Variants of a minibinder against a Pseudomonas DUF7661 protein

Our target was a DUF7661 domain-containing protein from Pseudomonas.

Target sequence: MMIYDVFGKLLGVRKAGEHWQVFRVDTGEGKHSRMHEVVIPDFVTEGEIAAWLDDIYHESARGPHREVKRLQ

Starting binder sequence: SEEEIAARAARKLQRALKEGEAALDRVLDEMMENAGSARAYVDMLERETRRLKAAGERLLLRRLKVFFTRFFRRLEARGIESWRLGNQ

Structure prediction before any mutation:
């Protein structure tokens, strides 16, 4: 599962069949919560996901967190 | 037809992206009134995303991505998942 730092929050993304699934990732062991309301369309490639997340959460870019970063 | 509903929404959305948040809110409300057409709306939003990306319209593209996410949040709140089947 890919992990992104989205303006200080950890989001996980994995491919399930032809669809992307998005998770809220806690720093605790093994805790991932499915974020059904966050949809990354199928046409978005793996390399474009960081930019997609950056755009949809850009209003949260406050303080030291200025961009979405892929961590894994 | 669902195609006609989506095409009308696309024209309204194209104008609203340039006008701002109040116009976008109205388009979102109208689309939610016709949420039975969710698959057609998702297909339309994909086409608009590709169009704006090809045109280099970065600000409008960002606004569209935010709009897309707001639409899905509303669908999820209503338990509507029919749009996923149309993507298969």
């Amino acid at each position: 599962m890919m992990i992104y730092d989205v303006f200080g929050k950890l989001l996980g993304v994995r491919k399930a069949g032809e669809h992307w699934q998005v998770f809220r990732v806690d720093t605790g062991e093994g805790k991932h919560s499915r974020m059904h309301e966050v949809v990354i369309p199928d046409f978005v490639t793996e390399g474009e996901i960081a930019a997609w997340l950056d755009d949809i959460y850009h209003e949260s870019a406050r303080g030291p967190h200025r961009e979405v970063k892929r961590l894994q | 037809s669902e195609e006609e509903i989506a095409a009308r929404a696309a024209r309204k959305l194209q104008r609203a992206l340039k006008e701002g948040e109040a116009a976008l809110d109205r388009v979102l409300d109208e689309m939610m009134e016709n949420a039975g057409s969710a698959r057609a709306y998702v297909d339309m939003l994909e086409r608009e995303t590709r169009r704006l990306k090809a045109a280099g319209e970065r600000l409008l593209l960002r606004r569209l991505k935010v709009f897309f996410t707001r639409f899905f949040r509303r669908l999820e709140a209503r338990g509507i998942e029919s749009w996923r089947l149309g993507n298969q």

Every structure and binding outcome here was predicted by computer, and none was measured in the laboratory.

We began with E46F+K65F. In the starting binder, Glu46 on helix 3 lay against the target's Phe43, while Lys65 on helix 4 touched the target's Trp52 and formed a salt bridge with its Asp55. With both mutations, the predicted result was a large loss of binding. The binder could no longer be placed reliably. Losing the salt bridge may have mattered, although we could not separate the two effects.

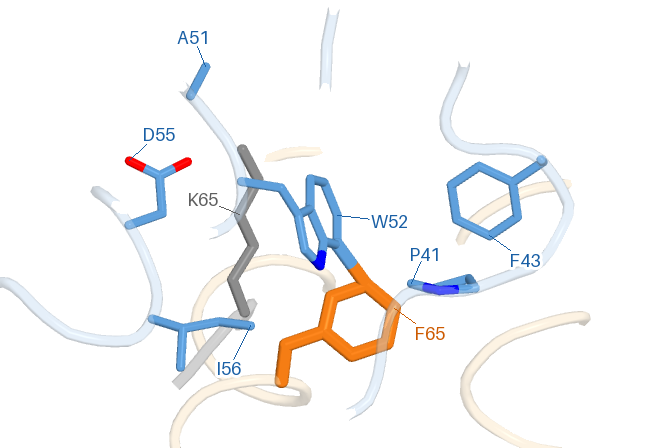
K65F near target Trp52 and Asp55, with the old side chain gray, the new one orange and target residues blue. Here and below, any dashes link polar atoms that lie close in one sampled model; some don't hold up in repeat predictions, and the text doesn't count them.

Next came R73V, on helix 4, where the arginine rested against the target's Glu37. The prediction: essentially no change, so the start remained the running best. Valine still reached Glu37. Elsewhere, binder Arg84 gained a salt bridge to target Asp42, while binder Thr49 and Phe68 let go of target Phe43 and Pro41, respectively. Perhaps these shifts cancelled out.

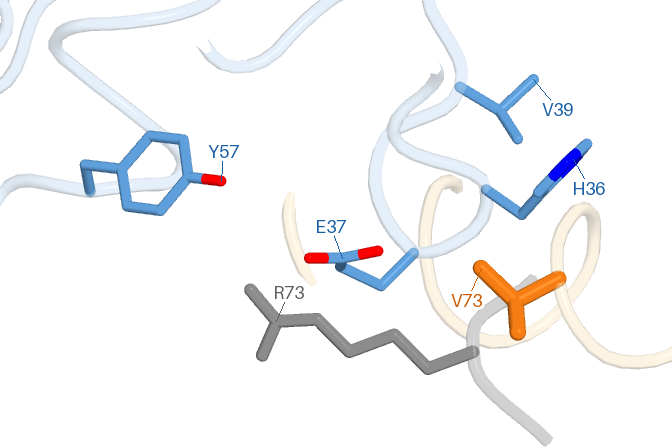
R73V with target His36, Glu37 and Val39.

E76I replaced a helix 4 glutamate that touched the target's His36. When it was introduced, the modelled complex was weaker. The binder sat differently, with isoleucine against target Tyr57, which suggested that the original arrangement depended on the glutamate.

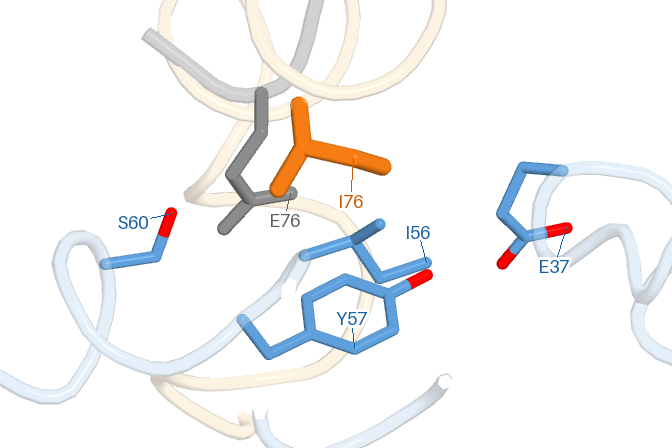
E76I near target Ile56 and Tyr57, with the old binder superimposed on the variant.

F72Q removed a helix 4 ring that leaned on the target's Val39. The computed result was a loss of binding. Glutamine kept that contact, but its polar amide was probably a poor partner for valine.

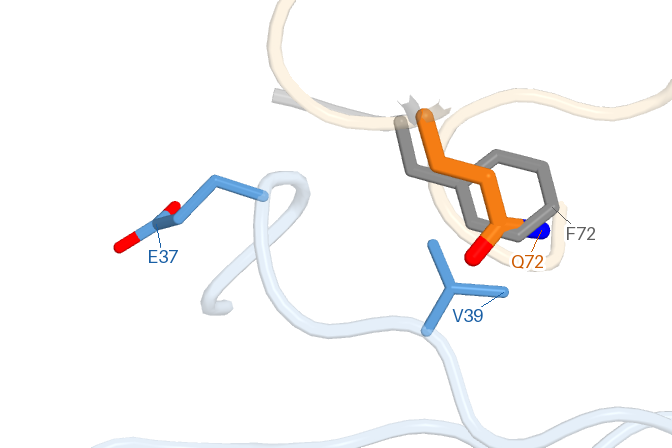
F72Q with target Glu37 and Val39.

E76Y exchanged the glutamate beside target His36 for an aromatic residue. The prediction: a far worse binder. No dependable arrangement emerged, so we could only infer that the site needed glutamate's charge or shape.

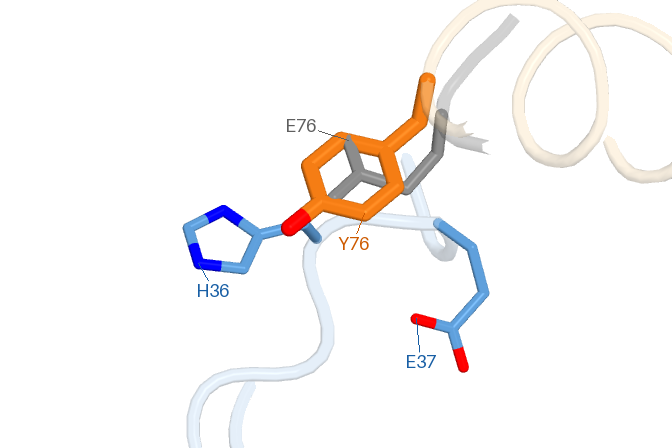
E76Y overlaid on the earlier complex, beside target His36 and Glu37.

K65L changed only the lysine that met the target's Trp52 and Asp55. With leucine there, the modelled complex was much weaker, and the binder found no convincing position. Leucine can mimic lysine's greasy stem but cannot pair with aspartate, so the missing charge was a likely cause.

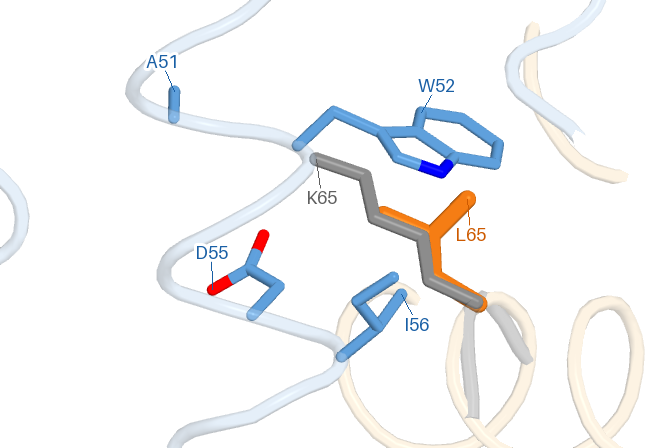
K65L overlaid on the earlier complex, near target Trp52 and Asp55.

E46Q+R62N neutralized two binder residues. Glu46 touched target Phe43, and Arg62, on helix 4, lay against target His58 and made a second salt bridge to Asp55. The predicted result was a severe loss of binding, with no trustworthy placement. Removing a partner of Asp55 was a plausible cause, but neither mutation was tried alone.

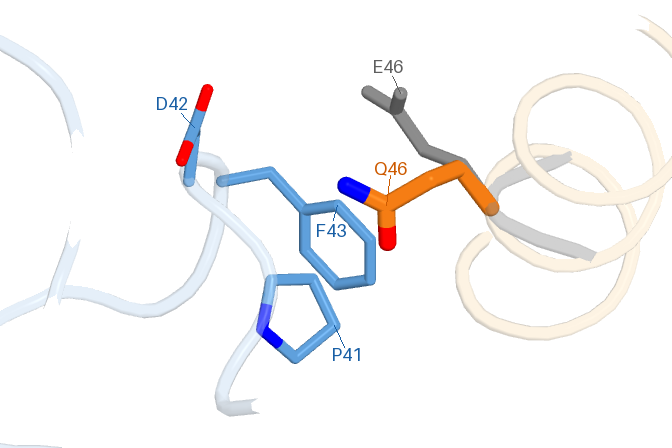
E46Q overlaid on the earlier complex, with target Pro41, Asp42 and Phe43.

F72I took us back to the ring on target Val39. The prediction: about the same binding. Isoleucine held that contact, presumably because it too is hydrophobic. Binder Arg84 gained a hydrogen bond to target His19, while binder Trp83 left Val39.

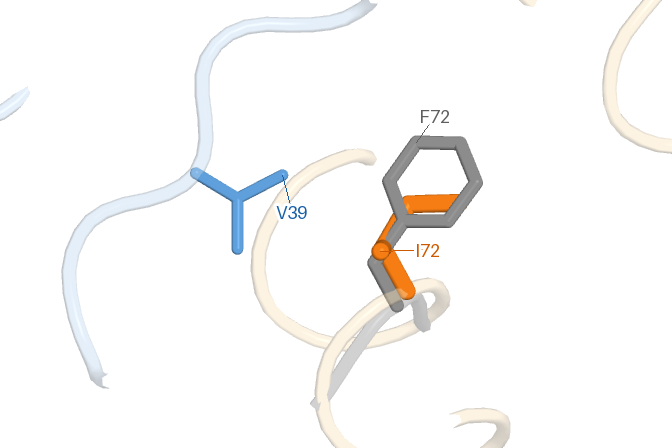
F72I beside target Val39, with the old binder superimposed on the variant.

F72L put leucine in place of that same neighbor of Val39. When it was introduced, the modelled complex was tighter, and this became the running best. Leucine reached both Val39 and Pro41 of the target. Binder Thr69 gained a hydrogen bond to target Trp52, binder Glu76 touched Val39, and binder Arg84 paired with target Asp42. Leucine branches farther from the backbone than isoleucine, and that shape may have let the helix settle better.

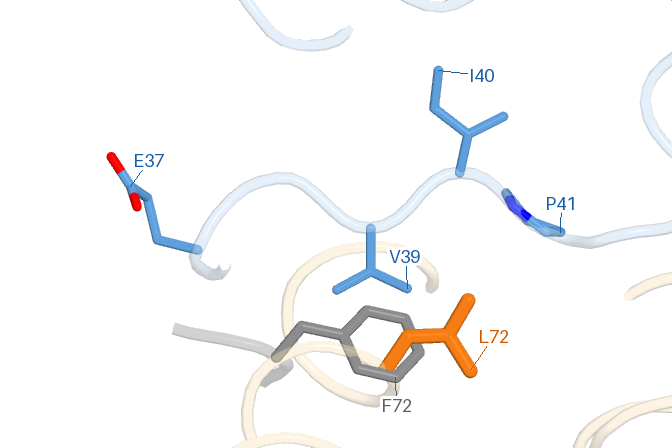
F72L with target Val39 and Pro41.

On this background came R73V, again replacing the arginine against target Glu37. The predicted result was improved binding, so the running best now carried F72L+R73V. Valine met target Val38 and Val39, binder Thr69 also reached Val38, and binder Glu76 formed a salt bridge with target Arg34. This mutation had been neutral before, so Leu72 had perhaps positioned the valine to find hydrophobic partners.

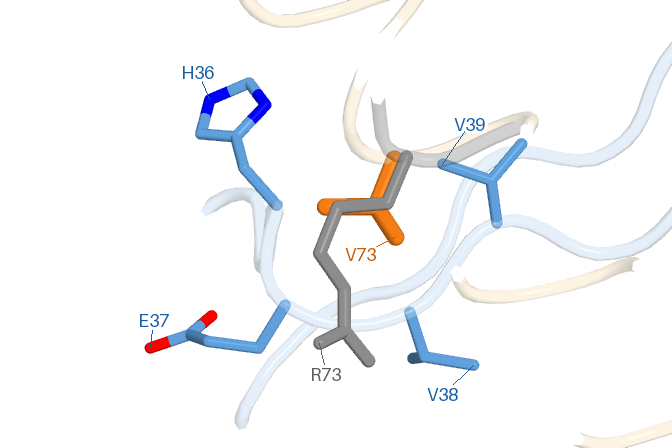
R73V with target Glu37, Val38 and Val39.

K65Y swapped the lysine at target Trp52 and Asp55 for tyrosine. The prediction: a much poorer binder. It adopted a different placement, with the ring against target Pro41, Phe43 and Trp52. Every replacement of Lys65 had removed its charge and fared badly, which pointed to the salt bridge.

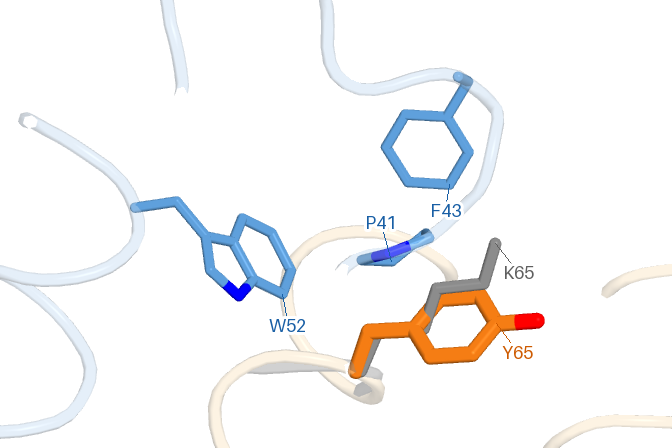
K65Y with target Pro41, Phe43 and Trp52, with the old binder superimposed on the variant.

Q88I altered the binder's terminal loop residue, which had no lasting contact with the target. With isoleucine there, the modelled complex was about as tight. The new side chain found no regular partner either, probably explaining the indifference.

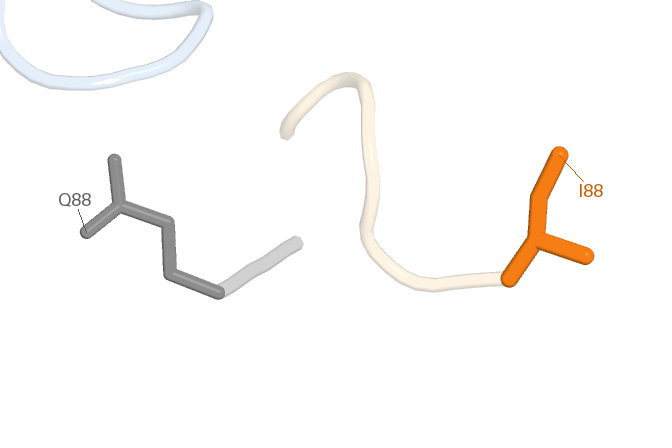
Q88I with the old binder superimposed on the variant, and no target residue near enough to draw.

V73A trimmed the valine lying on target Val38 and Val39. The computed result was little change in binding, and valine stayed. Alanine touched target Glu37 instead; the contacts did not explain why this cost so little.

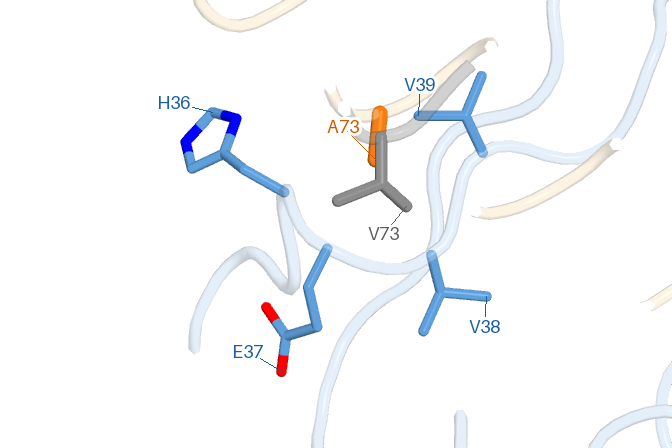
V73A with target Glu37, Val38 and Val39.

F68T+T69N changed adjacent residues on helix 4. Phe68 touched the target's Pro41, Phe43 and Trp52, while Thr69 touched its Val38 and Ile56 and hydrogen bonded to Trp52. The prediction: a better binder, and both mutations joined the running best. Thr68 kept only Trp52. Asn69 kept Ile56 and hydrogen bonded to the target's backbone at Glu37 and Val39. Binder Val42 reached target Phe43, binder Arg62 gained a hydrogen bond to target His58, and binder Val73 traded Val38 for Glu37. An amide can both donate and accept hydrogen bonds, which may have suited this target loop, but neither mutation could be credited alone.

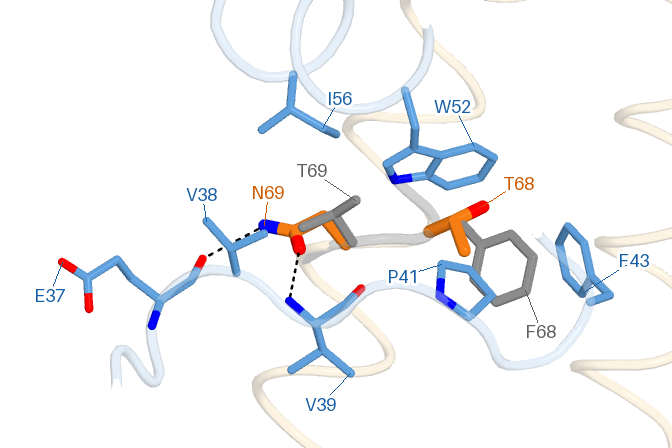
F68T+T69N with target Glu37, Val39, Trp52 and Ile56.

In V66Y+R84S, the helix 4 valine had touched target Ile56, and the loop arginine had touched target His19 and paired with Asp42. When both were introduced, the modelled complex was scarcely different in strength, and neither was kept. Tyrosine still met Ile56, and serine hydrogen bonded to His19 and Asp42, although binder Leu85 stopped resting against Asp42. Those hydrogen bonds may have stood in for the salt bridge.

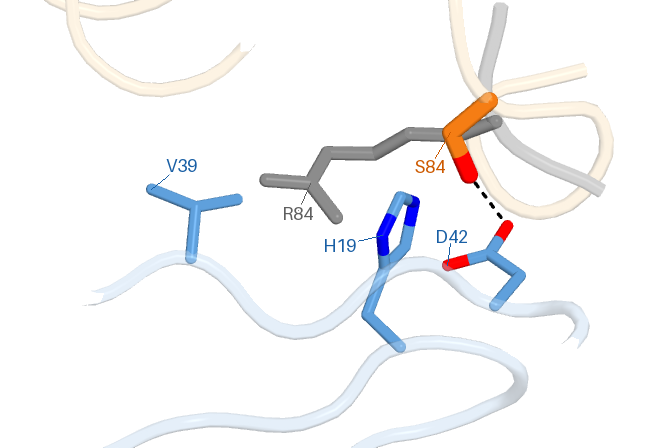
R84S with target His19 and Asp42.

L85K replaced a loop leucine that lay against target Glu18 and Asp42 and made a backbone hydrogen bond to the latter. The predicted result was no real change, so leucine stayed. Lysine retained only the backbone bond, and binder Trp83 lost touch with Asp42. The side chain here seemed to matter little.

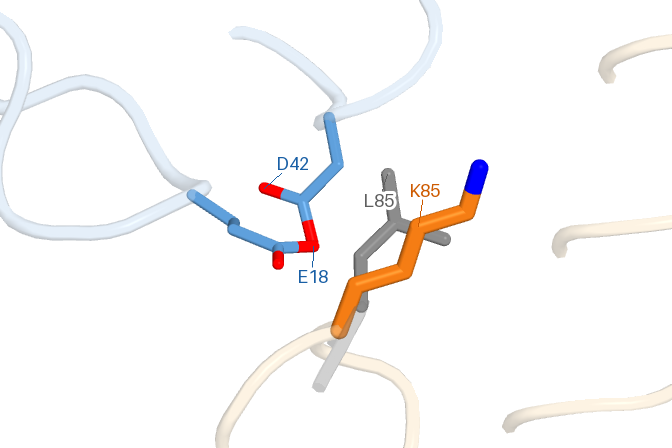
L85K with target Glu18 and Asp42.

N69W enlarged the asparagine that touched target Ile56 and bonded to the backbone of Glu37 and Val39. The prediction: a far worse binder. Tryptophan kept Ile56 and the bond to Glu37, but lost the bond to Val39. Binder Thr49, Val66 and Val73 also parted from target Phe43, Ile56 and Glu37, respectively, as though the large ring had wedged the surfaces apart.

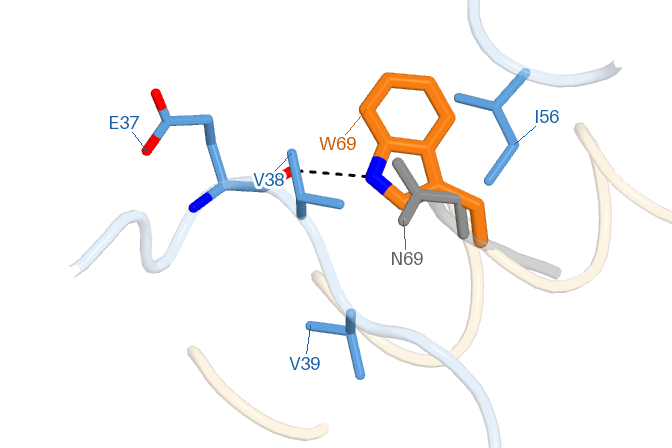
N69W with target Glu37, Val39 and Ile56.

The best design overall therefore carried F68T+T69N+F72L+R73V. It was predicted to bind far better than the start, with a confidently modelled interface.

Final binder sequence: SEEEIAARAARKLQRALKEGEAALDRVLDEMMENAGSARAYVDMLERETRRLKAAGERLLLRRLKVFTNRFLVRLEARGIESWRLGNQ

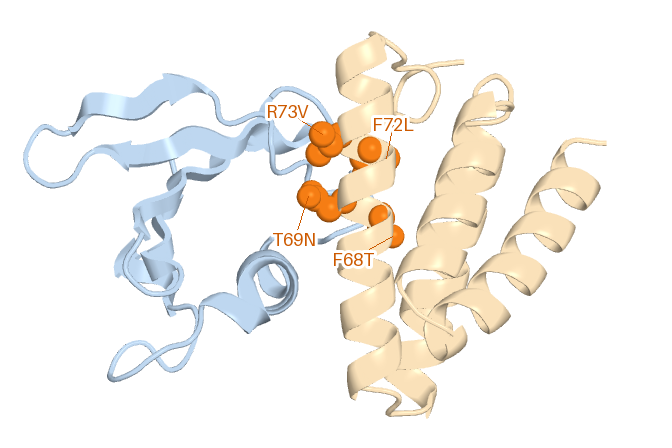
The final complex, with the target pale blue, the binder pale orange and the mutated side chains as orange spheres.

So what did this target want? The predictions favored an interface carried mainly by binder helix 4, with positive Arg62 and Lys65 at target Asp55, and negative Glu76 near target Arg34 and His36. Between them, they favored threonine and asparagine together at 68 and 69, leucine at 72 against target Val39 and Pro41, and, alongside that leucine, a small nonpolar residue at 73. Helix 3 added contacts with target Phe43 and a salt bridge from binder Lys53 to target Glu48, while the binder loop near target Asp42 tolerated the changes tried. The things to avoid, by these predictions, were trading the charges at 65 and 76 for greasy or aromatic side chains, putting a polar residue at 72, and crowding position 69 with a large ring.